Designing a minibinder against a Xanthomonas ParB N-terminal domain-containing protein

The target is a ParB N-terminal domain-containing protein from Xanthomonas.

Target sequence: MELKVKISHGQATVREWHKECETVLGREVGGNLSGREEKWCAIELDSNKLLGWLTTTRDNFTWKPKPSSLQFHVTSIQSGTTIDAPVMCSDLDTDGSIRFVDGRHRTVALQQLGATKIPVMVPKSQIKLFLDYLG

Starting binder sequence: GRLTLEELRAEFREQADILLERLREAGDDSAEEVVEALERLADAIDAGESRDEIYERNDDFEDAADRANLPGLSDYVVVVLLLTLEILRAQ

Here is the predicted structure of the unmutated complex.
Amino acid sequence: MELKVKISHGQATVREWHKECETVLGREVGGNLSGREEKWCAIELDSNKLLGWLTTTRDNFTWKPKPSSLQFHVTSIQSGTTIDAPVMCSDLDTDGSIRFVDGRHRTVALQQLGATKIPVMVPKSQIKLFLDYLG
Amino acid sequence: GRLTLEELRAEFREQADILLERLREAGDDSAEEVVEALERLADAIDAGESRDEIYERNDDFEDAADRANLPGLSDYVVVVLLLTLEILRAQ
């Protein structure tokens, strides 16, 4: 399913996770991994909070976007290319840490283009956590 | 329960091999870039390279997959990315 996201000059098209993808991920990554046997849902998260999360130093590592990758996504989104929604989850069974699984450059590109809310795929059981923290 | 590091590496190799097969069937130049990035990531994981090295290879793999824009393979890509993060935590 495709979602429209308001940006400064038009809209971006963002694709939600397929139901079949939910099933494959739930079966193939196994036991205590987040996402196993769980439905994933798109929720809207605050773009500035997402950027703040991405740029926080963790475990002596600070992620930084690659300029060429960021420019590629900015250009692609502006030209109307459909992008996949970013994917996040939390390891609630151990330390509750949030993990940005996929889509860091796409998230930064959307924020740079003026999106104030970004649709992100999260496990259904974790919606409240993500909305409270990054909503 | 939670998989050991050894079990996670084995699962990673299994899932990476599934994705590699699909990428090679696609056979175009952009899929080949994804193959090369995934092979470097898998090799780094198998060798037990540092967290920084594995993270960099994983970031390169995600970037290559994004550039290739391979609809129908997104779930396999996400599975590999998730397994890398779990390996980094266990390592």
């Amino acid at each position: 399913m495709e979602l429209k996201v308001k940006i400064s000059h038009g809209q971006a098209t963002v694709r939600e996770w397929h139901k079949e993808c939910e099933t494959v991920l739930g079966r193939e990554v196994g036991g205590n991994l987040s996402g196993r046997e769980e439905k994933w849902c798109a929720i809207e998260l605050d773009s500035n909070k997402l950027l703040g999360w991405l740029t926080t130093t963790r475990d002596n590592f600070t992620w930084k976007p690659k300029p060429s990758s960021l420019q590629f996504h900015v250009t692609s989104i502006q030209s109307g290319t459909t992008i996949d929604a970013p994917v996040m989850c939390s390891d609630l069974d151990t330390d509750g840490s949030i993990r940005f699984v996929d889509g860091r450059h796409r998230t930064v590109a959307l924020q740079q283009l003026g999106a104030t809310k970004i649709p992100v795929m999260v496990p259904k059981s974790q919606i409240k956590l993500f909305l409270d923290y990054l909503g | 329960g939670r998989l050991t590091l050894e079990e996670l590496r084995a699962e990673f190799r299994e899932q990476a091999d599934i994705l590699l097969e699909r990428l090679r069937e696609a056979g175009d130049d952009s899929a080949e870039e994804v193959v090369e990035a995934l092979e470097r990531l898998a090799d780094a994981i198998d060798a037990g390279e540092s967290r920084d090295e594995i993270y960099e290879r994983n970031d390169d793999f995600e970037d290559a997959a994004d550039r290739a824009n391979l609809p129908g393979l997104s779930d396999y890509v996400v599975v590999v990315l998730l397994l890398t993060l779990e390996i980094l935590r266990a390592q």

All structures here are computed, and each outcome is a prediction drawn from the modelled interface rather than a measurement.

Q: With the starting binder as the template, what happens on changing Asp66 to Ile in its third helix?

A: The replacement is predicted to weaken binding greatly. Asp66 hydrogen bonds to the target's His73 and forms a salt bridge with its Arg106. A branched hydrocarbon may fit this polar site poorly, but the mutant cannot be placed reliably, so its contacts are unknown.

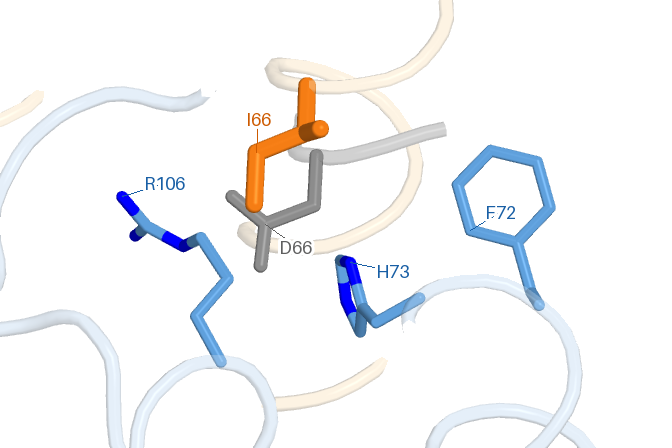
Asp66 to Ile, with the old side chain gray, the new one orange, and target Phe72, His73 and Arg106 blue. In every panel, a dashed line is a polar contact in that particular model; the discussion ignores those that don't recur across predictions.

Q: What about Asp59 to Gly together with Glu62 to Lys, both in helix 3?

A: This pair is expected to hurt badly. Gly59 gives up salt bridges to target Lys66 and Arg104, while Lys62 puts a positive charge beside that same arginine, formerly the glutamate's partner. The binder shifts. This basic patch probably favors acids, though the two effects cannot be separated here.

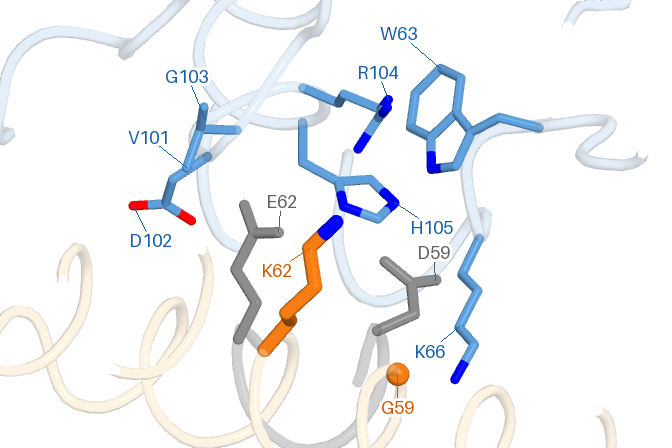
Asp59 to Gly and Glu62 to Lys, near target Lys66, Asp102 and Arg104.

Q: Does changing Tyr76 to Leu in helix 4 matter?

A: Predicted binding stays about the same. Neither side chain makes a lasting contact with the target, which may explain the tolerance. The template keeps Tyr76.

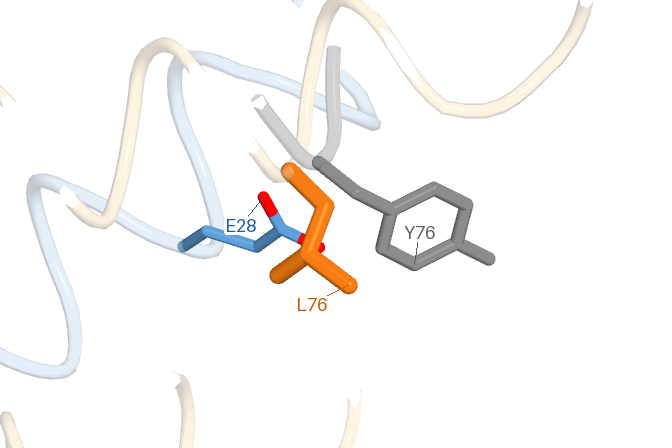
Tyr76 to Leu, with target Glu28.

Q: How does Leu83 to Glu, also in helix 4, fare?

A: It is predicted to diminish binding sharply. Leu83 only grazes target Leu33, and the mutant has no dependable bound arrangement. Losing so light a contact does not explain so large an effect.

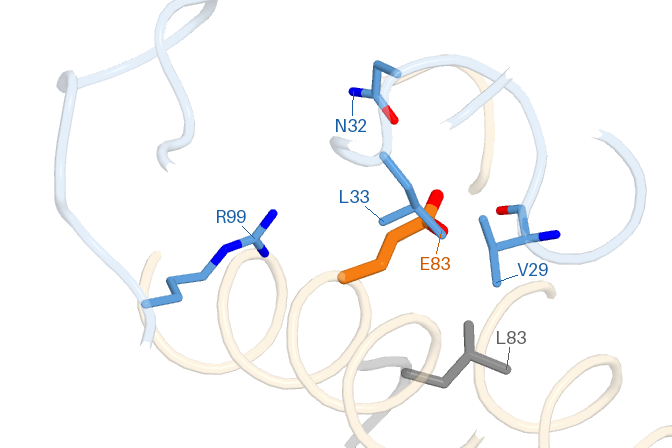
Leu83 to Glu, overlaid on the template's pose, near target Val29, Asn32, Leu33 and Arg99.

Q: What follows from changing Glu62 to Val alone?

A: Binding is predicted to weaken severely. Glu62 pairs with target Arg104 and hydrogen bonds to the backbone of target Gly103. Valine can do neither and merely brushes target Asp102 as the binder shifts. Together with the lysine mutant, this suggests that the glutamate helps hold helix 3 in place.

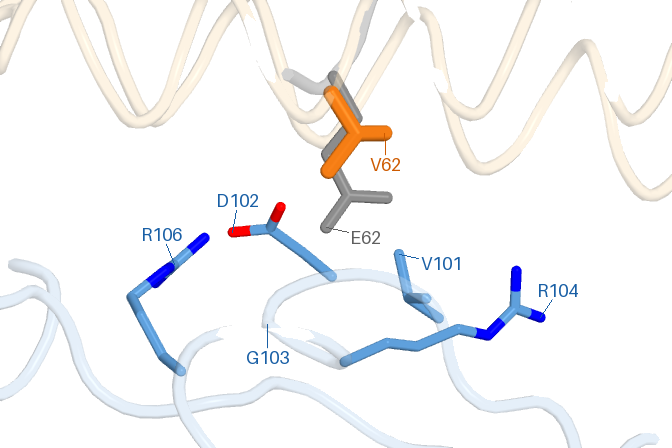
Glu62 to Val, beside target Asp102, Gly103 and Arg104.

Q: Suppose Leu3 to Pro, in the opening loop, accompanies Leu82 to Tyr in helix 4?

A: The combination is predicted to strengthen binding. Leu3 only skims target Val29 and Asn32, whereas Pro3 rests against Val29 and Gly30. The larger Tyr82 keeps leucine's contact with target Val101 and also reaches Cys89. Fuller packing at either site could account for the gain. Both replacements enter the template.

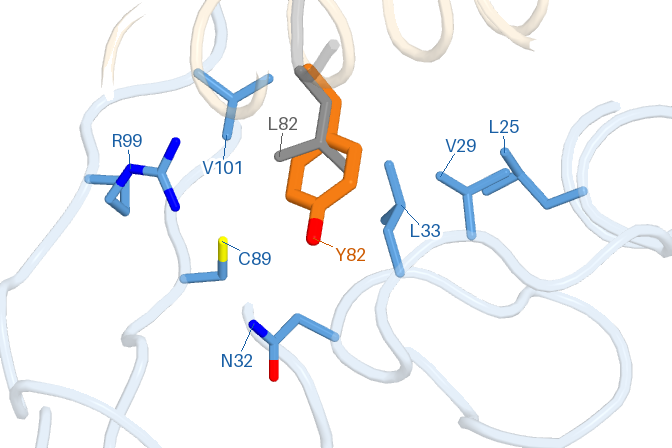
Leu82 to Tyr, among target residues including Cys89, Arg99 and Val101.

Q: What comes of Glu14 to Asp in helix 1 plus Val78 to Pro in helix 4?

A: These replacements are expected to hurt. Neither acid at position 14 holds a contact with the target. Val78 nestles against target Trp17, Val87 and Asp102, while proline makes only glancing contacts and can distort a helix. It is the likelier cause, although it is not tested alone.

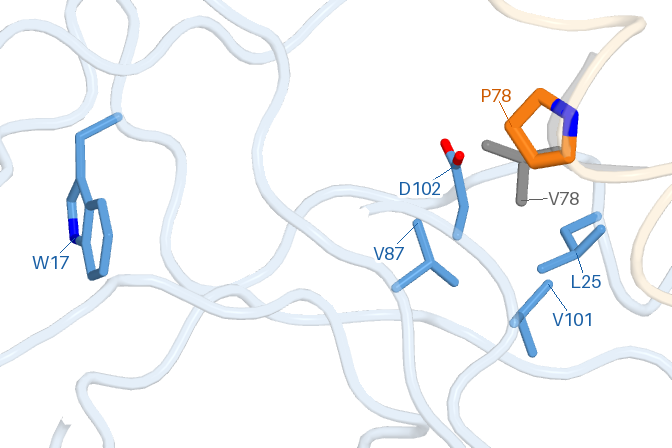
Val78 to Pro, near target Trp17, Val87 and Asp102.

Q: How does the binder respond to Leu81 to His in helix 4?

A: This mutant is predicted to weaken binding. Leu81 lies against target Asp102; histidine keeps that contact, adds a hydrogen bond to it and also touches target Val101. Meanwhile, binder Glu62 loses its packing against Asp102. Burying a polar ring and disturbing a neighbor may cost more than the new bond returns.

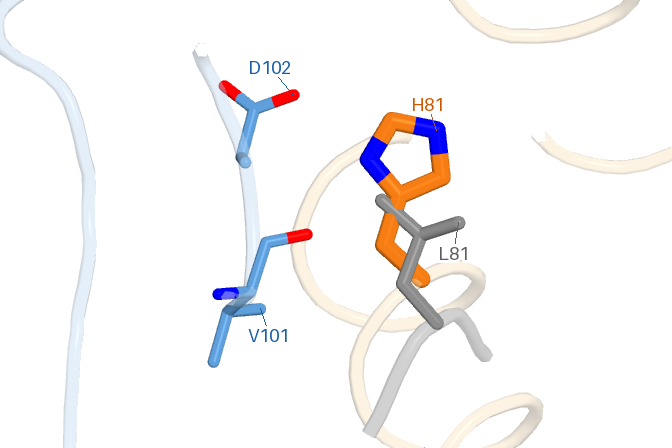
Leu81 to His, with target Val101 and Asp102.

Q: And Leu81 to Ile, combined with Glu11 to Ile in helix 1?

A: Together they are predicted to diminish binding greatly. Position 11 trades a faint touch on target Val29 for packing against Leu33, and position 81 moves from target Asp102 to Val101. Binder Glu62 loses its packing on target Asp102 and its hydrogen bond to Gly103. Both mutants at position 81 thus disturb Glu62, a possible shared cause, though Ile11 may contribute here.

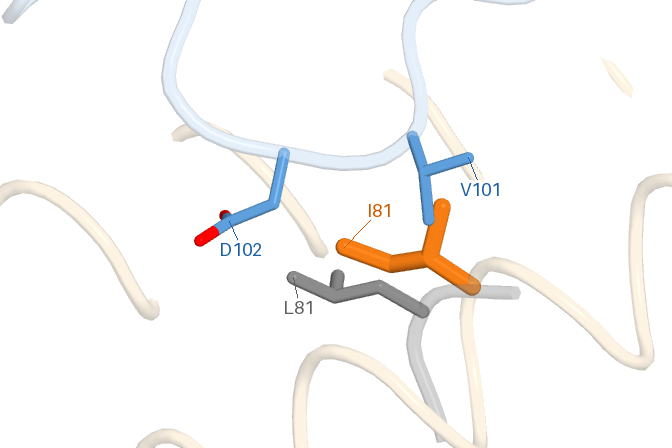
Leu81 to Ile, with target Val101 and Asp102.

Q: What is the effect of Asn69 to Arg, in the loop after helix 3, along with Tyr76 to Arg?

A: Little change in binding is expected. Asn69 lightly touches target Thr81 and Thr82, while Arg69 hydrogen bonds to target Ser76. Binder position 76 still has no stable partner. The added bond brings no evident net benefit, and neither replacement is kept.

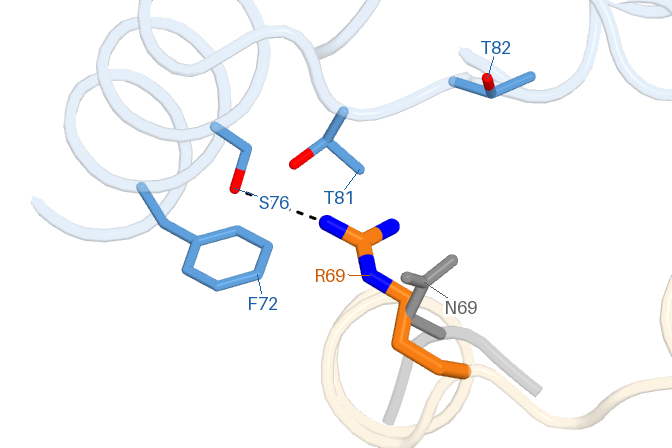
Asn69 to Arg, near target Phe72, Ser76, Thr81 and Thr82.

Q: What if helix 4 takes both Ser74 to Ala and Glu86 to Ala?

A: The pair is predicted to weaken binding. Ser74 hydrogen bonds to target Asp84, and Glu86 forms a salt bridge with target Arg99. The alanines stay near these partners but lack the polar groups to bond with them. Either loss could matter.

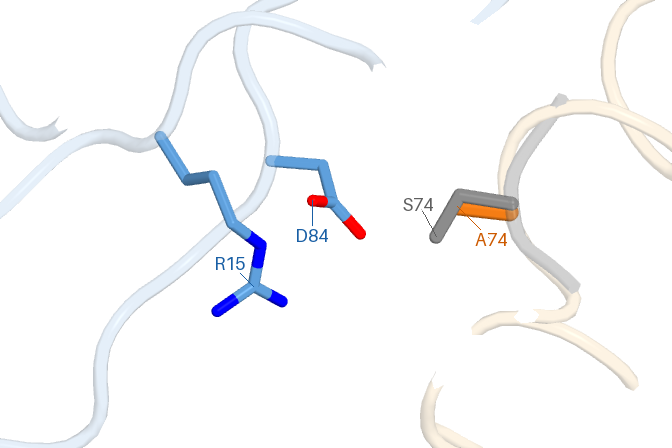
Ser74 to Ala, with target Arg15 and Asp84.

Q: How does Asp66 to Gly in helix 3 turn out?

A: It is predicted to boost binding, and Gly66 joins the template. Glycine gives up the bonds to target His73 and Arg106, but also removes a negative charge from near target Asp102. Binder Asp59 and Asp63 gain salt bridges to target Arg104 and Lys66, respectively, and binder Arg67 gains packing against target Ser69. Having no side chain may let the helix settle better, which would also fit the poor result with bulky isoleucine.

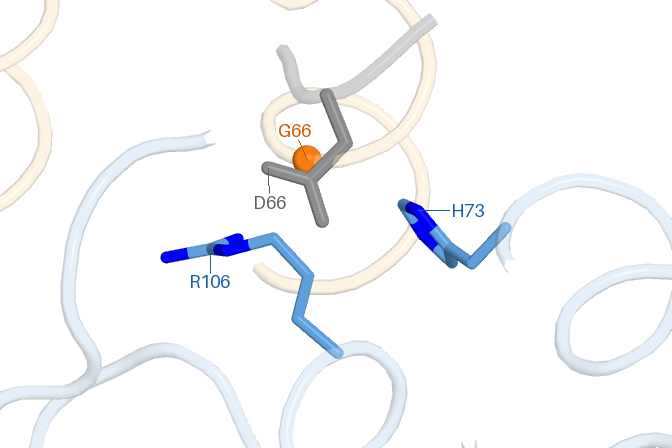
Asp66 to Gly, with target His73 and Arg106.

Q: What do Arg13 to Lys in helix 1 and Gly72 to Ser in the loop before helix 4 do?

A: They are expected to leave binding much as it is. Neither position engages the target steadily, before or after. Nearby, binder Asn69 and Pro71 pick up contacts with target Arg15, to no clear advantage. The template is unchanged.

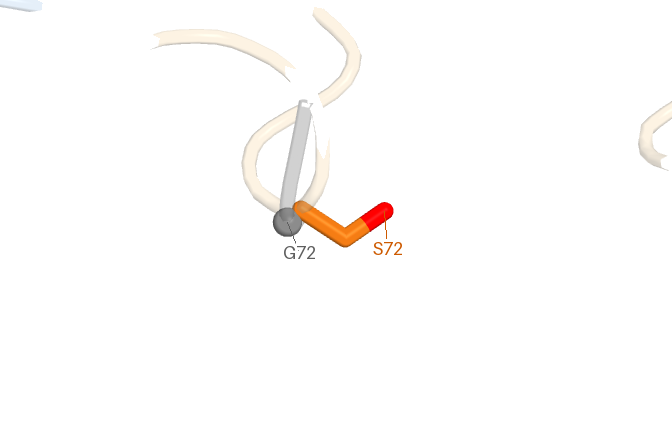
Gly72 to Ser, with no target residue close enough to draw.

Q: What happens with Arg67 to Tyr in helix 3?

A: The replacement is expected to hurt. Arg67 lies against target Ser69 and Phe72, but tyrosine retains only Phe72, and binder Leu81 loses contact with target Val101. The rigid ring may fit this surface less readily than a flexible chain.

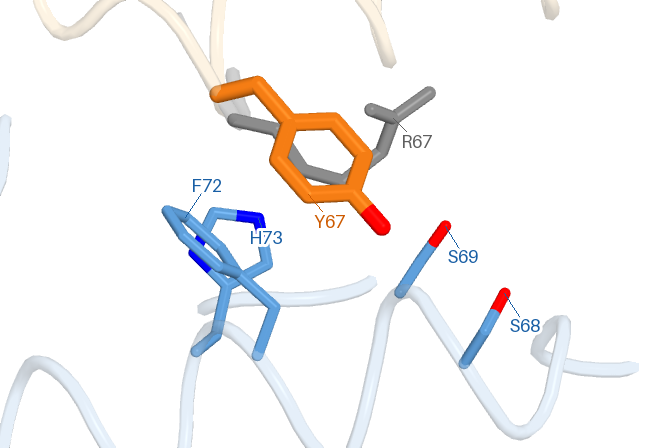
Arg67 to Tyr, near target Ser69, Phe72 and His73.

Q: Does Tyr55 to Phe, earlier in helix 3, make a difference?

A: Predicted binding holds roughly level. The ring still rests on target Phe61, while the hydrogen bond to target Arg104 disappears with the hydroxyl. That bond therefore seems dispensable, though Tyr55 stays in the template.

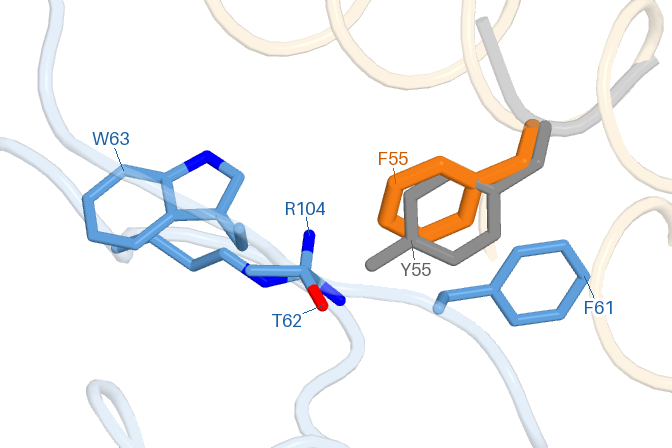
Tyr55 to Phe, near target Phe61, Trp63 and Arg104.

Q: How about Arg67 to Leu?

A: No appreciable change in binding is predicted, and Arg67 is retained. Leucine keeps the contacts with target Ser69 and Phe72 and adds His73. Set beside the tyrosine result, this suggests that fitting against both Ser69 and Phe72 matters more than carrying a positive charge.

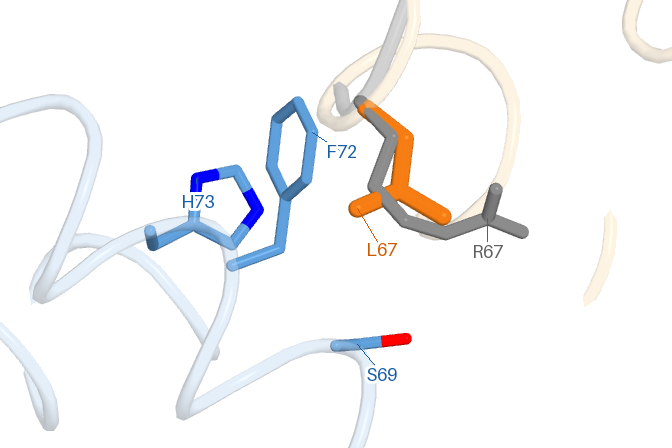
Arg67 to Leu, with target Ser69, Phe72 and His73.

The best design overall carries Leu3 to Pro, Asp66 to Gly and Leu82 to Tyr, which together are predicted to strengthen binding greatly over the start.

Final binder sequence: GRPTLEELRAEFREQADILLERLREAGDDSAEEVVEALERLADAIDAGESRDEIYERNDDFEDAAGRANLPGLSDYVVVVLYLTLEILRAQ

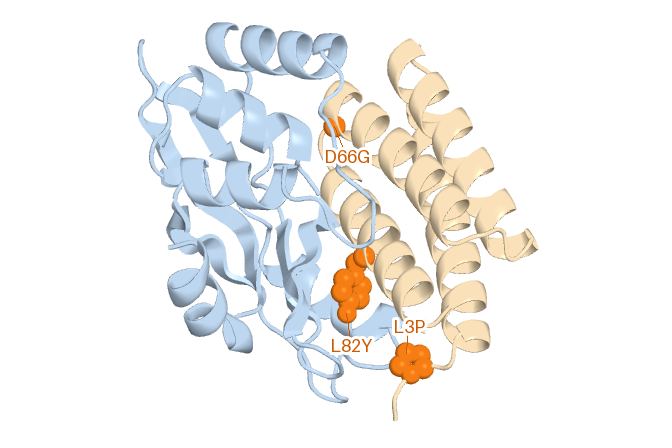
The whole final complex, with the target pale blue, the binder pale orange, and side chains that differ from the start as orange spheres.

The predictions favor a binder whose third helix presents acids to the target's Lys66 and Arg104. The evidence is clearest for binder Glu62, with Asp59, Asp60 and Asp63 adding salt bridges. On the same helix, they favor glycine at 66, and accept either tyrosine or phenylalanine at 55 and either arginine or leucine at 67.

On helix 4, the favored binder packs Val78, Leu81, Tyr82 and Leu85 around target Val101 and Asp102, with Glu86 pairing with target Arg99. The predictions argue against isoleucine at binder position 66, tyrosine at 67, histidine at 81, glutamate at 83 and losing the acid at 62. Proline at 78, isoleucine at 81 and alanines at 74 and 86 also look unfavorable, although that evidence comes only from paired replacements.